Substitutions in a minibinder against ribosomal protein uS7

The target is small ribosomal subunit protein uS7: MTSEVALFGKWSYSGVTCPDISLQDYICVKKNVFTPHSAGRYNKVRFRKAQCPIVERLANSMMMFGRNAGKKVMAVRIIEQAFEIIYLLTDKNPLQVLVEAVMNSGPREDSTRIGSAGTVRRQAVDVSPMRRVNHAVYLLTQGTRAAAFRNIRTVAECLADELINASKGSPNSYSIKQKDALERTAKSHR

The starting binder, which is the first template, reads: MSIDEKFERFIDKLLEFMFKFLYYLKKKFKDINKKILKRLISIFMKLIELIYRIYRYLRRKERE

This is the structural model for those sequences.
Amino acid sequence: MTSEVALFGKWSYSGVTCPDISLQDYICVKKNVFTPHSAGRYNKVRFRKAQCPIVERLANSMMMFGRNAGKKVMAVRIIEQAFEIIYLLTDKNPLQVLVEAVMNSGPREDSTRIGSAGTVRRQAVDVSPMRRVNHAVYLLTQGTRAAAFRNIRTVAECLADELINASKGSPNSYSIKQKDALERTAKSHR
Amino acid sequence: MSIDEKFERFIDKLLEFMFKFLYYLKKKFKDINKKILKRLISIFMKLIELIYRIYRYLRRKERE
């Protein structure tokens, strides 16, 4: 029996699945990395983002919060802490929680404006799987930033809470609230 | 290794000990209330942040 590489030396990739078949190929958990730190090669080639490990995508999104840009080591550290908190609170593999949070947080429909300037008509459009994943990662990190700004909890605590709530589909999640609002608006323009 | 790097390693070790302690408490008190556990996590994380802020304050004052 050959042991698989575990994320941060603790979290097994074995058994981590995406229940949504349409997103399965765009949430990468098949690259068993020890730490989610690479040279950023995934964004240099069009459509390579689907091959980037989902945890690294989360780290990249977290590091975009402004001061000390390029501090990927700090973002990874925050995620590591958040994963410990997730396991303490849920007894679930944090990788599975993350996959479910991403699956739940990406809107399936959006609306777009059509028509000339001064006239307003909106039309519902389907959102591609890659865009659903990209949007989900953005919303999860945006919600984490907003929560950390408004209270004295650490970023790691806020990230853990956001991921747990989003994985359950809870309206307490910023990401779920934003996804549902976008989908509700798109549905009204079907 | 710089003093900043030594401090970051100290913080990493402190976090490791704190999570090990929390896992120990969770194991020992099998049905620990999630609210209590969440509050303990918050207290420990705030303590780590306070230590980090004190360090950054002292480093800034030293550079004056």
């Amino acid at each position: 029996m050959t042991s698989e590489v575990a994320l941060f030396g603790k979290w097994s990739y074995s058994g981590v699945t995406c229940p949504d078949i349409s997103l399965q190929d765009y949430i990468c958990v098949k690259k068993n990395v020890f730490t989610p730190h690479s040279a950023g090669r995934y964004n240099k080639v069009r459509f390579r983002k689907a091959q980037c490990p989902i945890v690294e995508r989360l780290a990249n999104s977290m590091m975009m919060f402004g001061r000390n840009a390029g501090k990927k080591v700090m973002a990874v550290r925050i995620i590591e802490q958040a994963f410990e908190i997730i396991y303490l609170l849920t007894d679930k593999n944090p990788l599975q929680v993350l996959v479910e949070a991403v699956m739940n947080s990406g809107p399936r429909e959006d609306s777009t404006r059509i028509g000339s300037a001064g006239t307003v008509r909106r039309q519902a459009v389907d959102v591609s799987p890659m865009r659903r994943v990209n949007h989900a990662v953005y919303l999860l990190t945006q919600g984490t930033r907003a929560a950390a700004f408004r209270n004295i909890r650490t970023v790691a605590e806020c990230l853990a809470d956001e991921l747990i709530n989003a994985s359950k589909g809870s309206p307490n999640s910023y990401s779920i609230k934003q996804k549902d609002a976008l989908e509700r608006t798109a549905k009204s323009h079907r | 290794m710089s003093i900043d790097e030594k401090f970051e390693r100290f913080i990493d070790k402190l976090l490791e000990f704190m999570f090990k302690f929390l896992y120990y408490l969770k194991k020992k008190f099998k049905d620990i209330n999630k609210k209590i556990l969440k509050r303990l996590i918050s207290i420990f994380m705030k303590l780590i942040e306070l230590i980090y802020r004190i360090y950054r304050y002292l480093r800034r004052k030293e550079r004056e």

All structures and binding effects here are computed by a model, not measured.

Is K26R+S42E predicted to damage the interface?

Result: No, binding likely holds, and the template stays. In the binder's first helix, R26 keeps lysine's salt bridge to target D91 and hydrogen bonds to the backbone of target Y87 and L88, as suits another long, positive side chain. In the second helix, E42 still contacts target E157, now with a backbone hydrogen bond.

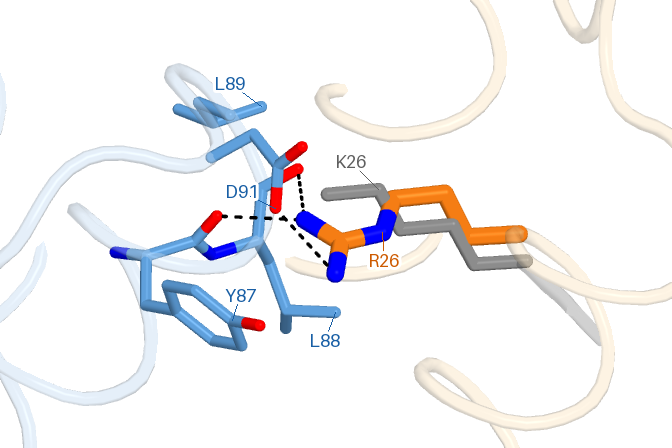
K26R beside target Y87, L88, L89 and D91, with the old side chain gray, the new one orange and target residues blue. Only one of the repeated predictions is pictured each time, with dashes for its possible hydrogen bonds; the discussion ignores those that don't recur across predictions.

Is predicted binding lost with K6L+L15V?

Result: No, it is preserved, and the template is unchanged. Binder position 6 has no lasting contact either way. The shorter V15 only grazes target Q81, which leucine rests against, suggesting that this first-helix contact contributes little.

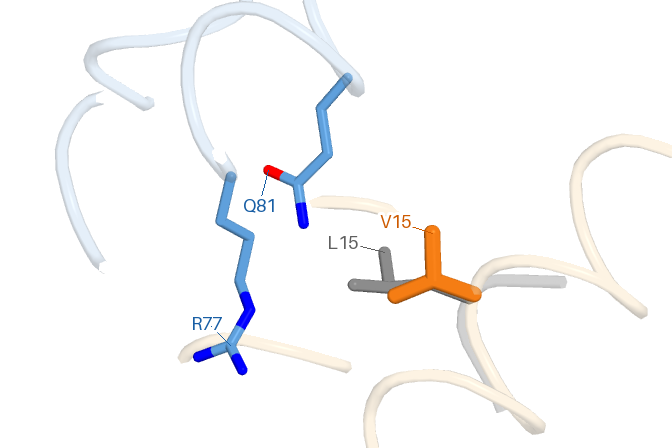
L15V near target R77 and Q81.

Should R39E+S42H bind better or worse than the template?

Result: Better; predicted binding improves, and this becomes the template. Binder R39 has no stable partner, whereas E39 forms a salt bridge with R153 in a target loop. H42 keeps serine's hydrogen bond to target E157 and adds packing against I152, R153 and E157, while binder K46 leaves I152. Both the matched charge and the larger ring plausibly help.

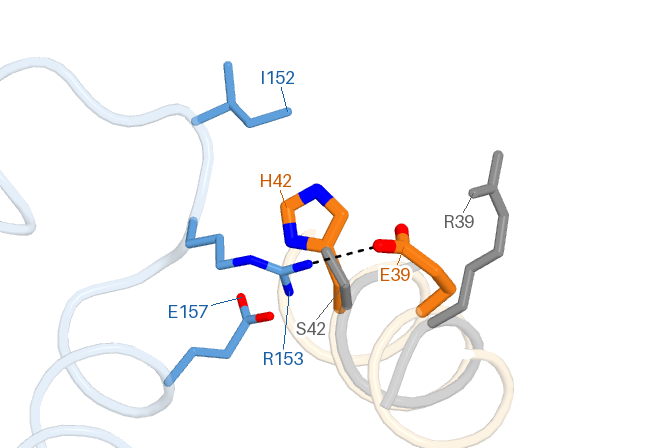
R39E+S42H with target I152, R153 and E157.

Is E39G+I41Y predicted to strengthen or weaken binding?

Result: It is predicted to weaken it greatly and is dropped. Glycine forfeits the bridge to target R153. Y41 meets the same target residues as isoleucine, I85, L88 and L89, but the binder shifts, and its E8 loses a salt bridge to target R77. The bulky ring may fit this hydrophobic patch poorly, though the lost charge could also matter.

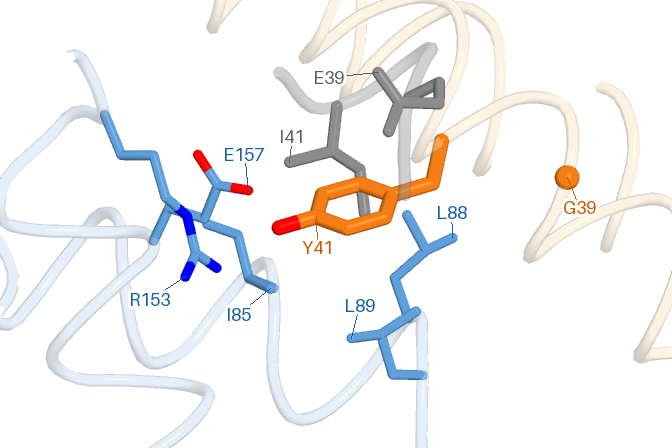
E39G+I41Y with target I85, L88, L89, R153 and E157.

Which word fits the predicted binding of L37H+K38R, stronger or weaker?

Result: Weaker, so the template stands. Binder L37 lies against target L88 and L89, and the more polar histidine holds neither. R38 retains lysine's contact with target L89 and salt bridge to D161, making the lost hydrophobic packing the likelier cause.

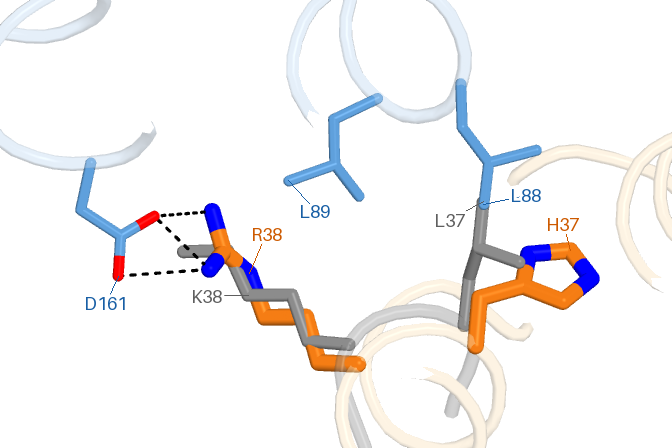
L37H+K38R near target L88, L89 and D161.

Would you expect F19Y+K26E to destabilise the complex?

Result: Yes, predicted stability falls sharply, and the pair is discarded. The model cannot place this variant reliably, so its contacts are unknown. In the template, F19 sits against target E84, I85 and L88, where an added hydroxyl may fit badly. E26 would also turn the salt bridge with target D91 into repulsion.

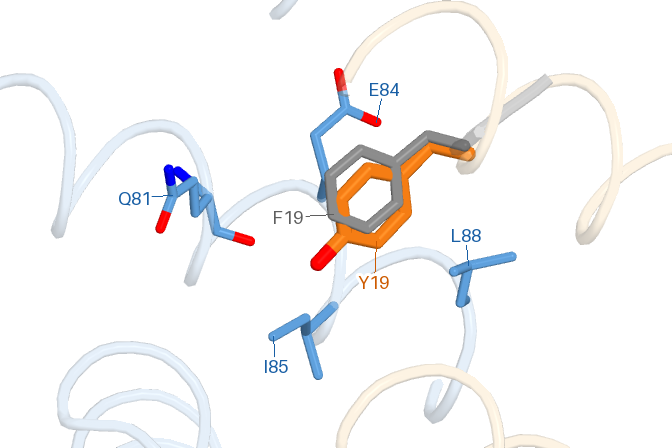
F19Y laid onto the template's pose, with target Q81, E84, I85 and L88.

Does the model suggest that K38Q+H42I harms the interface?

Result: Yes, binding likely suffers badly, and neither substitution is kept. Neutral Q38 still touches target L89 but cannot form a salt bridge with D161. I42 loses target I152 and has only backbone available for hydrogen bonding to E157. Binder E39 also parts from target R153, so two lost charge pairs may explain the large drop.

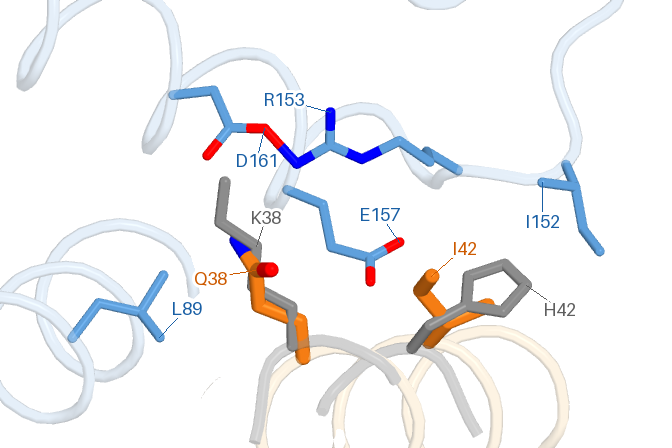
K38Q+H42I with target L89, I152, R153, E157 and D161.

Does L22F+M45S cost any predicted binding?

Result: No, it is about level, and the template remains. F22 covers target L88 as leucine does. Binder M45 spans target Q81, I85, T154 and E157, while serine merely brushes the last two. New first-helix contacts with target R77 and Q81 may compensate.

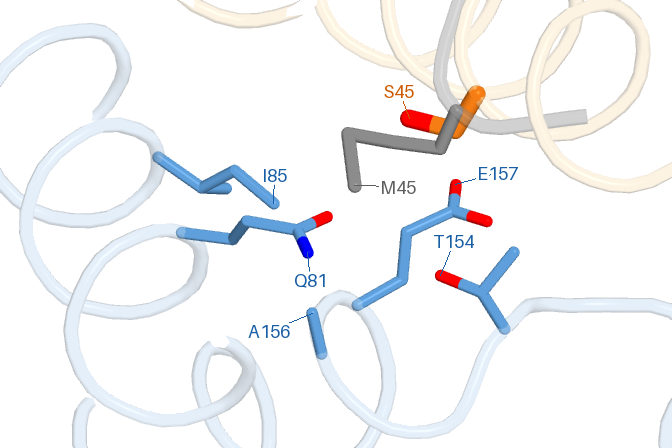
M45S with target Q81, I85, T154 and E157.

Would L15V+R56G be expected to bind better or worse than the template?

Result: Neither; predicted binding is about the same, and nothing is carried forward. V15 again scarcely reaches target Q81, and position 56, late in the binder's second helix, has no consistent partner before or after.

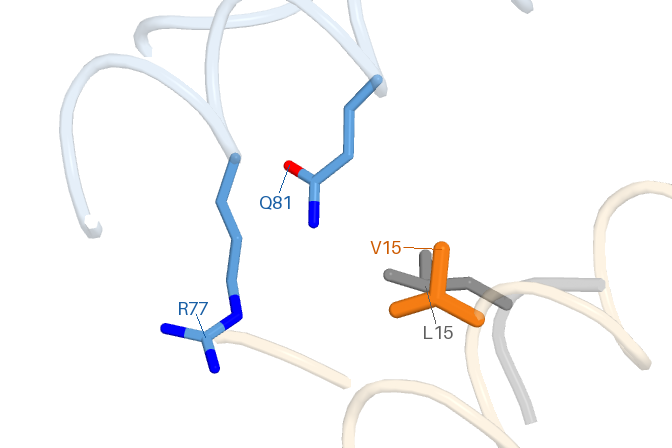
L15V beside target R77 and Q81.

Does L22A+K26E raise or lower predicted binding?

Result: It lowers it greatly and is set aside. No trustworthy pose emerges. Alanine would cover less of target L88, and glutamate would face the negative target D91. Both variants containing K26E fare this way, which casts suspicion on the charge reversal without isolating it.

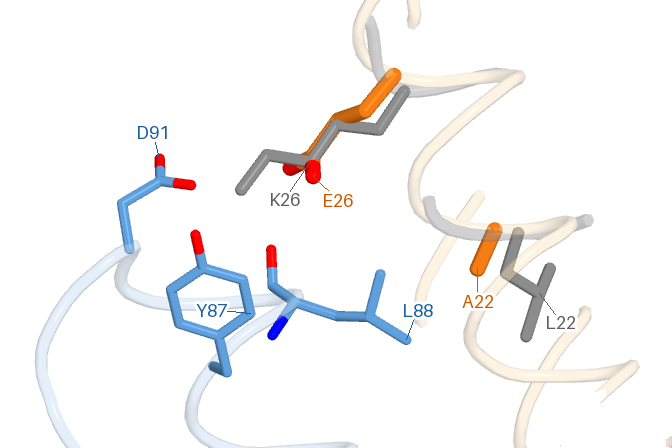
L22A+K26E laid onto the template's pose, with target Y87, L88 and D91.

Is modelled binding stronger or weaker with L15T+F44P?

Result: Stronger, and this becomes the template. T15 rests against target Q81 as leucine does, and binder F19 now reaches Q81 too, while M45 leaves target T154. Position 44 makes no regular contact before or after, and proline usually strains a helix. The contacts do not clearly explain the gain, and neither substitution can be credited alone.

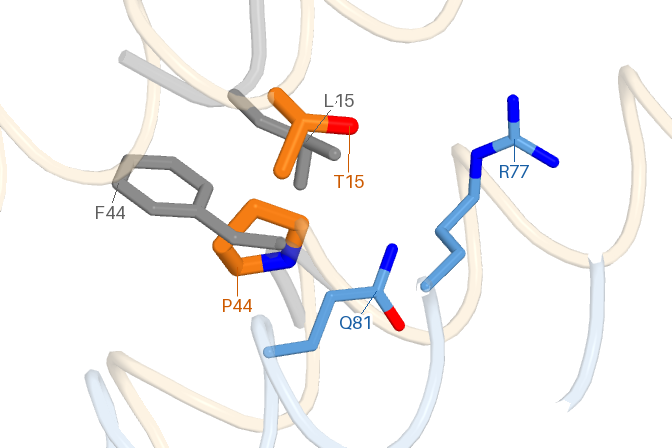
L15T+F44P, with target R77 and Q81.

Is E8Q+K38E likely to make the complex less stable?

Result: Yes, it is likely destabilised, so the template is retained. Q8, early in the binder's first helix, loses the salt bridge to target R77. E38 still touches target L89 but brings a negative charge close to D161. Either change could account for the decline.

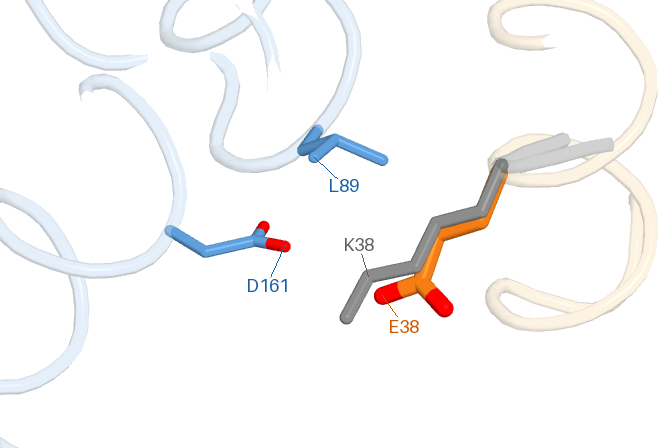
K38E beside target L89 and D161.

Would E8K+K26R be expected to damage the interface?

Result: Yes, binding likely suffers, and the pair is not kept. K8 makes no lasting contact, as expected of a positive residue near target R77. R26 holds target L88 but this time lacks the bridge to D91, and binder Y52 loses target M74. Since K26R is tolerated in the first round, E8K is the stronger suspect.

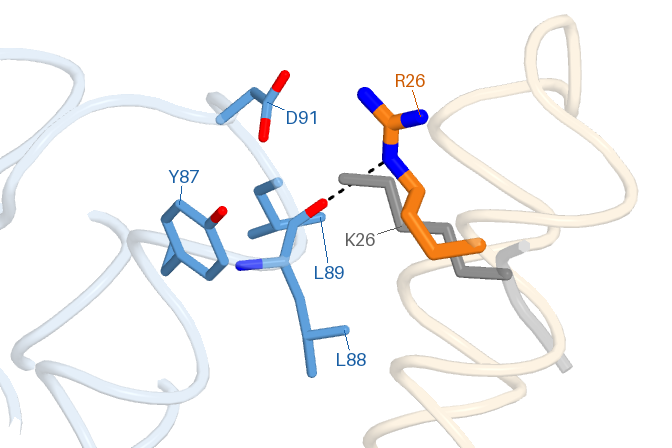
K26R with target Y87, L88, L89 and D91.

Is binding lost in the model with F19L+R53K?

Result: Yes, predicted binding declines, and the template stays. Binder F19 reaches Q81, E84, I85 and L88 along a target helix, whereas leucine reaches only E84. Position 53 has no steady partner with either residue, so losing the broad aromatic ring is the probable cause.

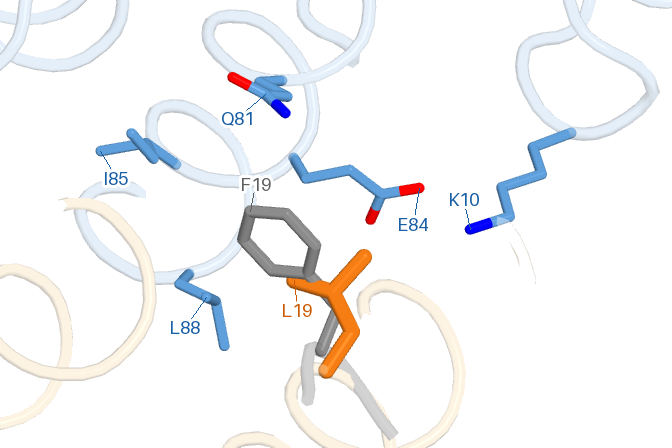
F19L with target Q81, E84, I85 and L88.

Against the template, is K38R+I41A predicted to bind better or worse?

Result: Worse; predicted binding drops, and the variant is dropped. A41 hardly reaches target I85 and L88 and loses L89, probably leaving that hydrophobic patch underfilled. R38 keeps the bridge to target D161, but leaves L89 and approaches the positive R153. Binder Y23 also loses its hydrogen bond to target E84.

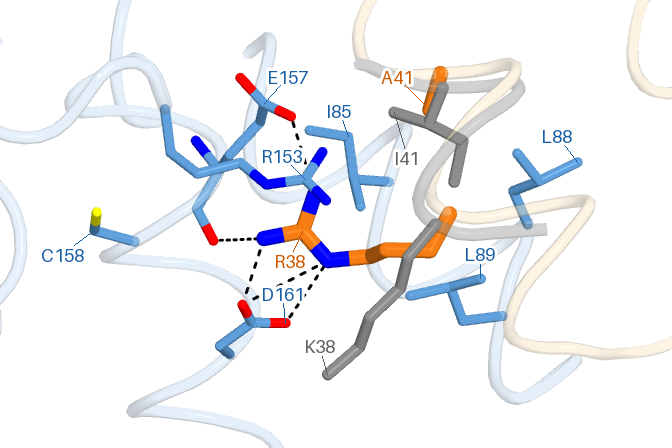
K38R+I41A with target I85, L88, L89, R153 and D161.

Should E8S+T15V strengthen or weaken binding?

Result: It is predicted to weaken it, so the template stands. S8 replaces the salt bridge to target R77 with a hydrogen bond, V15 still touches target Q81, and binder M45 loses target I85 and E157. The missing charge fits the other rounds at position 8, although T15V may contribute.

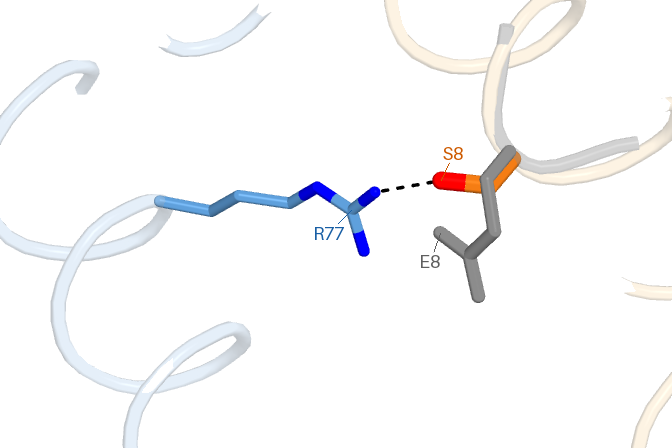
E8S beside target R77.

Stronger or weaker: what is the prediction for E39Y+H42N?

Result: Weaker, and neither substitution is adopted. Y39 loses the bridge to target R153. N42 still hydrogen bonds to target E157 but lacks histidine's packing on I152 and R153. This largely undoes the contacts gained in the third round, supporting their combined value.

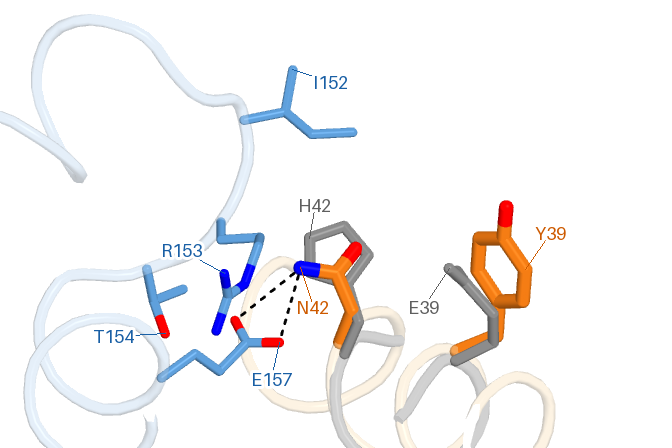
E39Y+H42N with target I152, R153, T154 and E157.

Would you expect E16R+F17E to destabilise the complex?

Result: No, predicted stability stays about the same, as does the template. Neither of these first-helix positions engages the target steadily before or after. Binder Y23 gains a hydrogen bond to target K10, with no evident benefit.

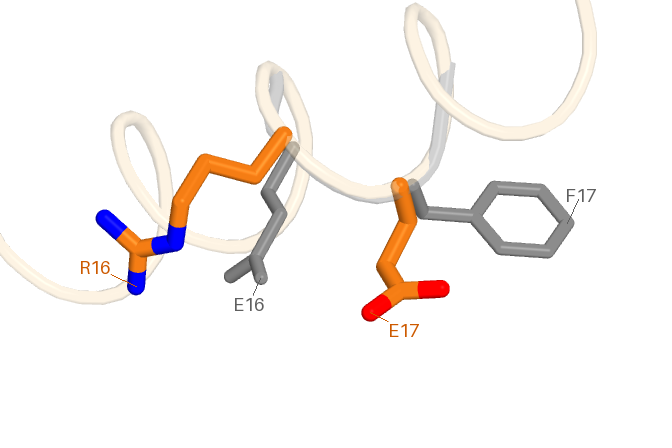
E16R+F17E, with no target residue close enough to be drawn.

The best design overall carries L15T+R39E+S42H+F44P. It is predicted to bind far better than the start, with a confidently modelled interface: MSIDEKFERFIDKLTEFMFKFLYYLKKKFKDINKKILKELIHIPMKLIELIYRIYRYLRRKERE

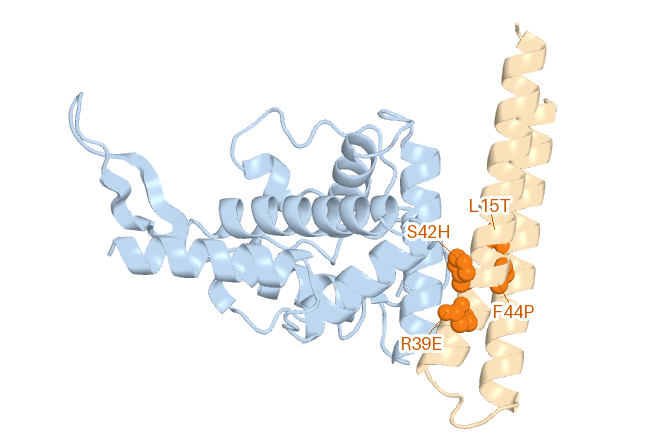
The whole final complex, with the target pale blue, the binder pale orange and side chains that differ from the start as orange spheres.

The predictions favor a hydrophobic center against target I85, L88 and L89, supplied by phenylalanine at binder position 19, isoleucine at 41, leucine at 37, and leucine or phenylalanine at 22. Around it they favor complementary charges: binder E8 facing target R77, K26 facing D91, K38 facing D161 and E39 facing R153. Histidine at binder position 42 suits target I152, R153 and E157, combining packing with a hydrogen bond. Binder positions 15 and 45 tolerate smaller side chains, and T15 with P44 is favored as a pair for unclear reasons.

Because substitutions come in pairs, each individual preference is an inference. The predictions argue against removing or reversing those four charges, especially placing glutamate at binder position 26, and against leucine or tyrosine at 19, alanine or tyrosine at 41, and histidine at 37.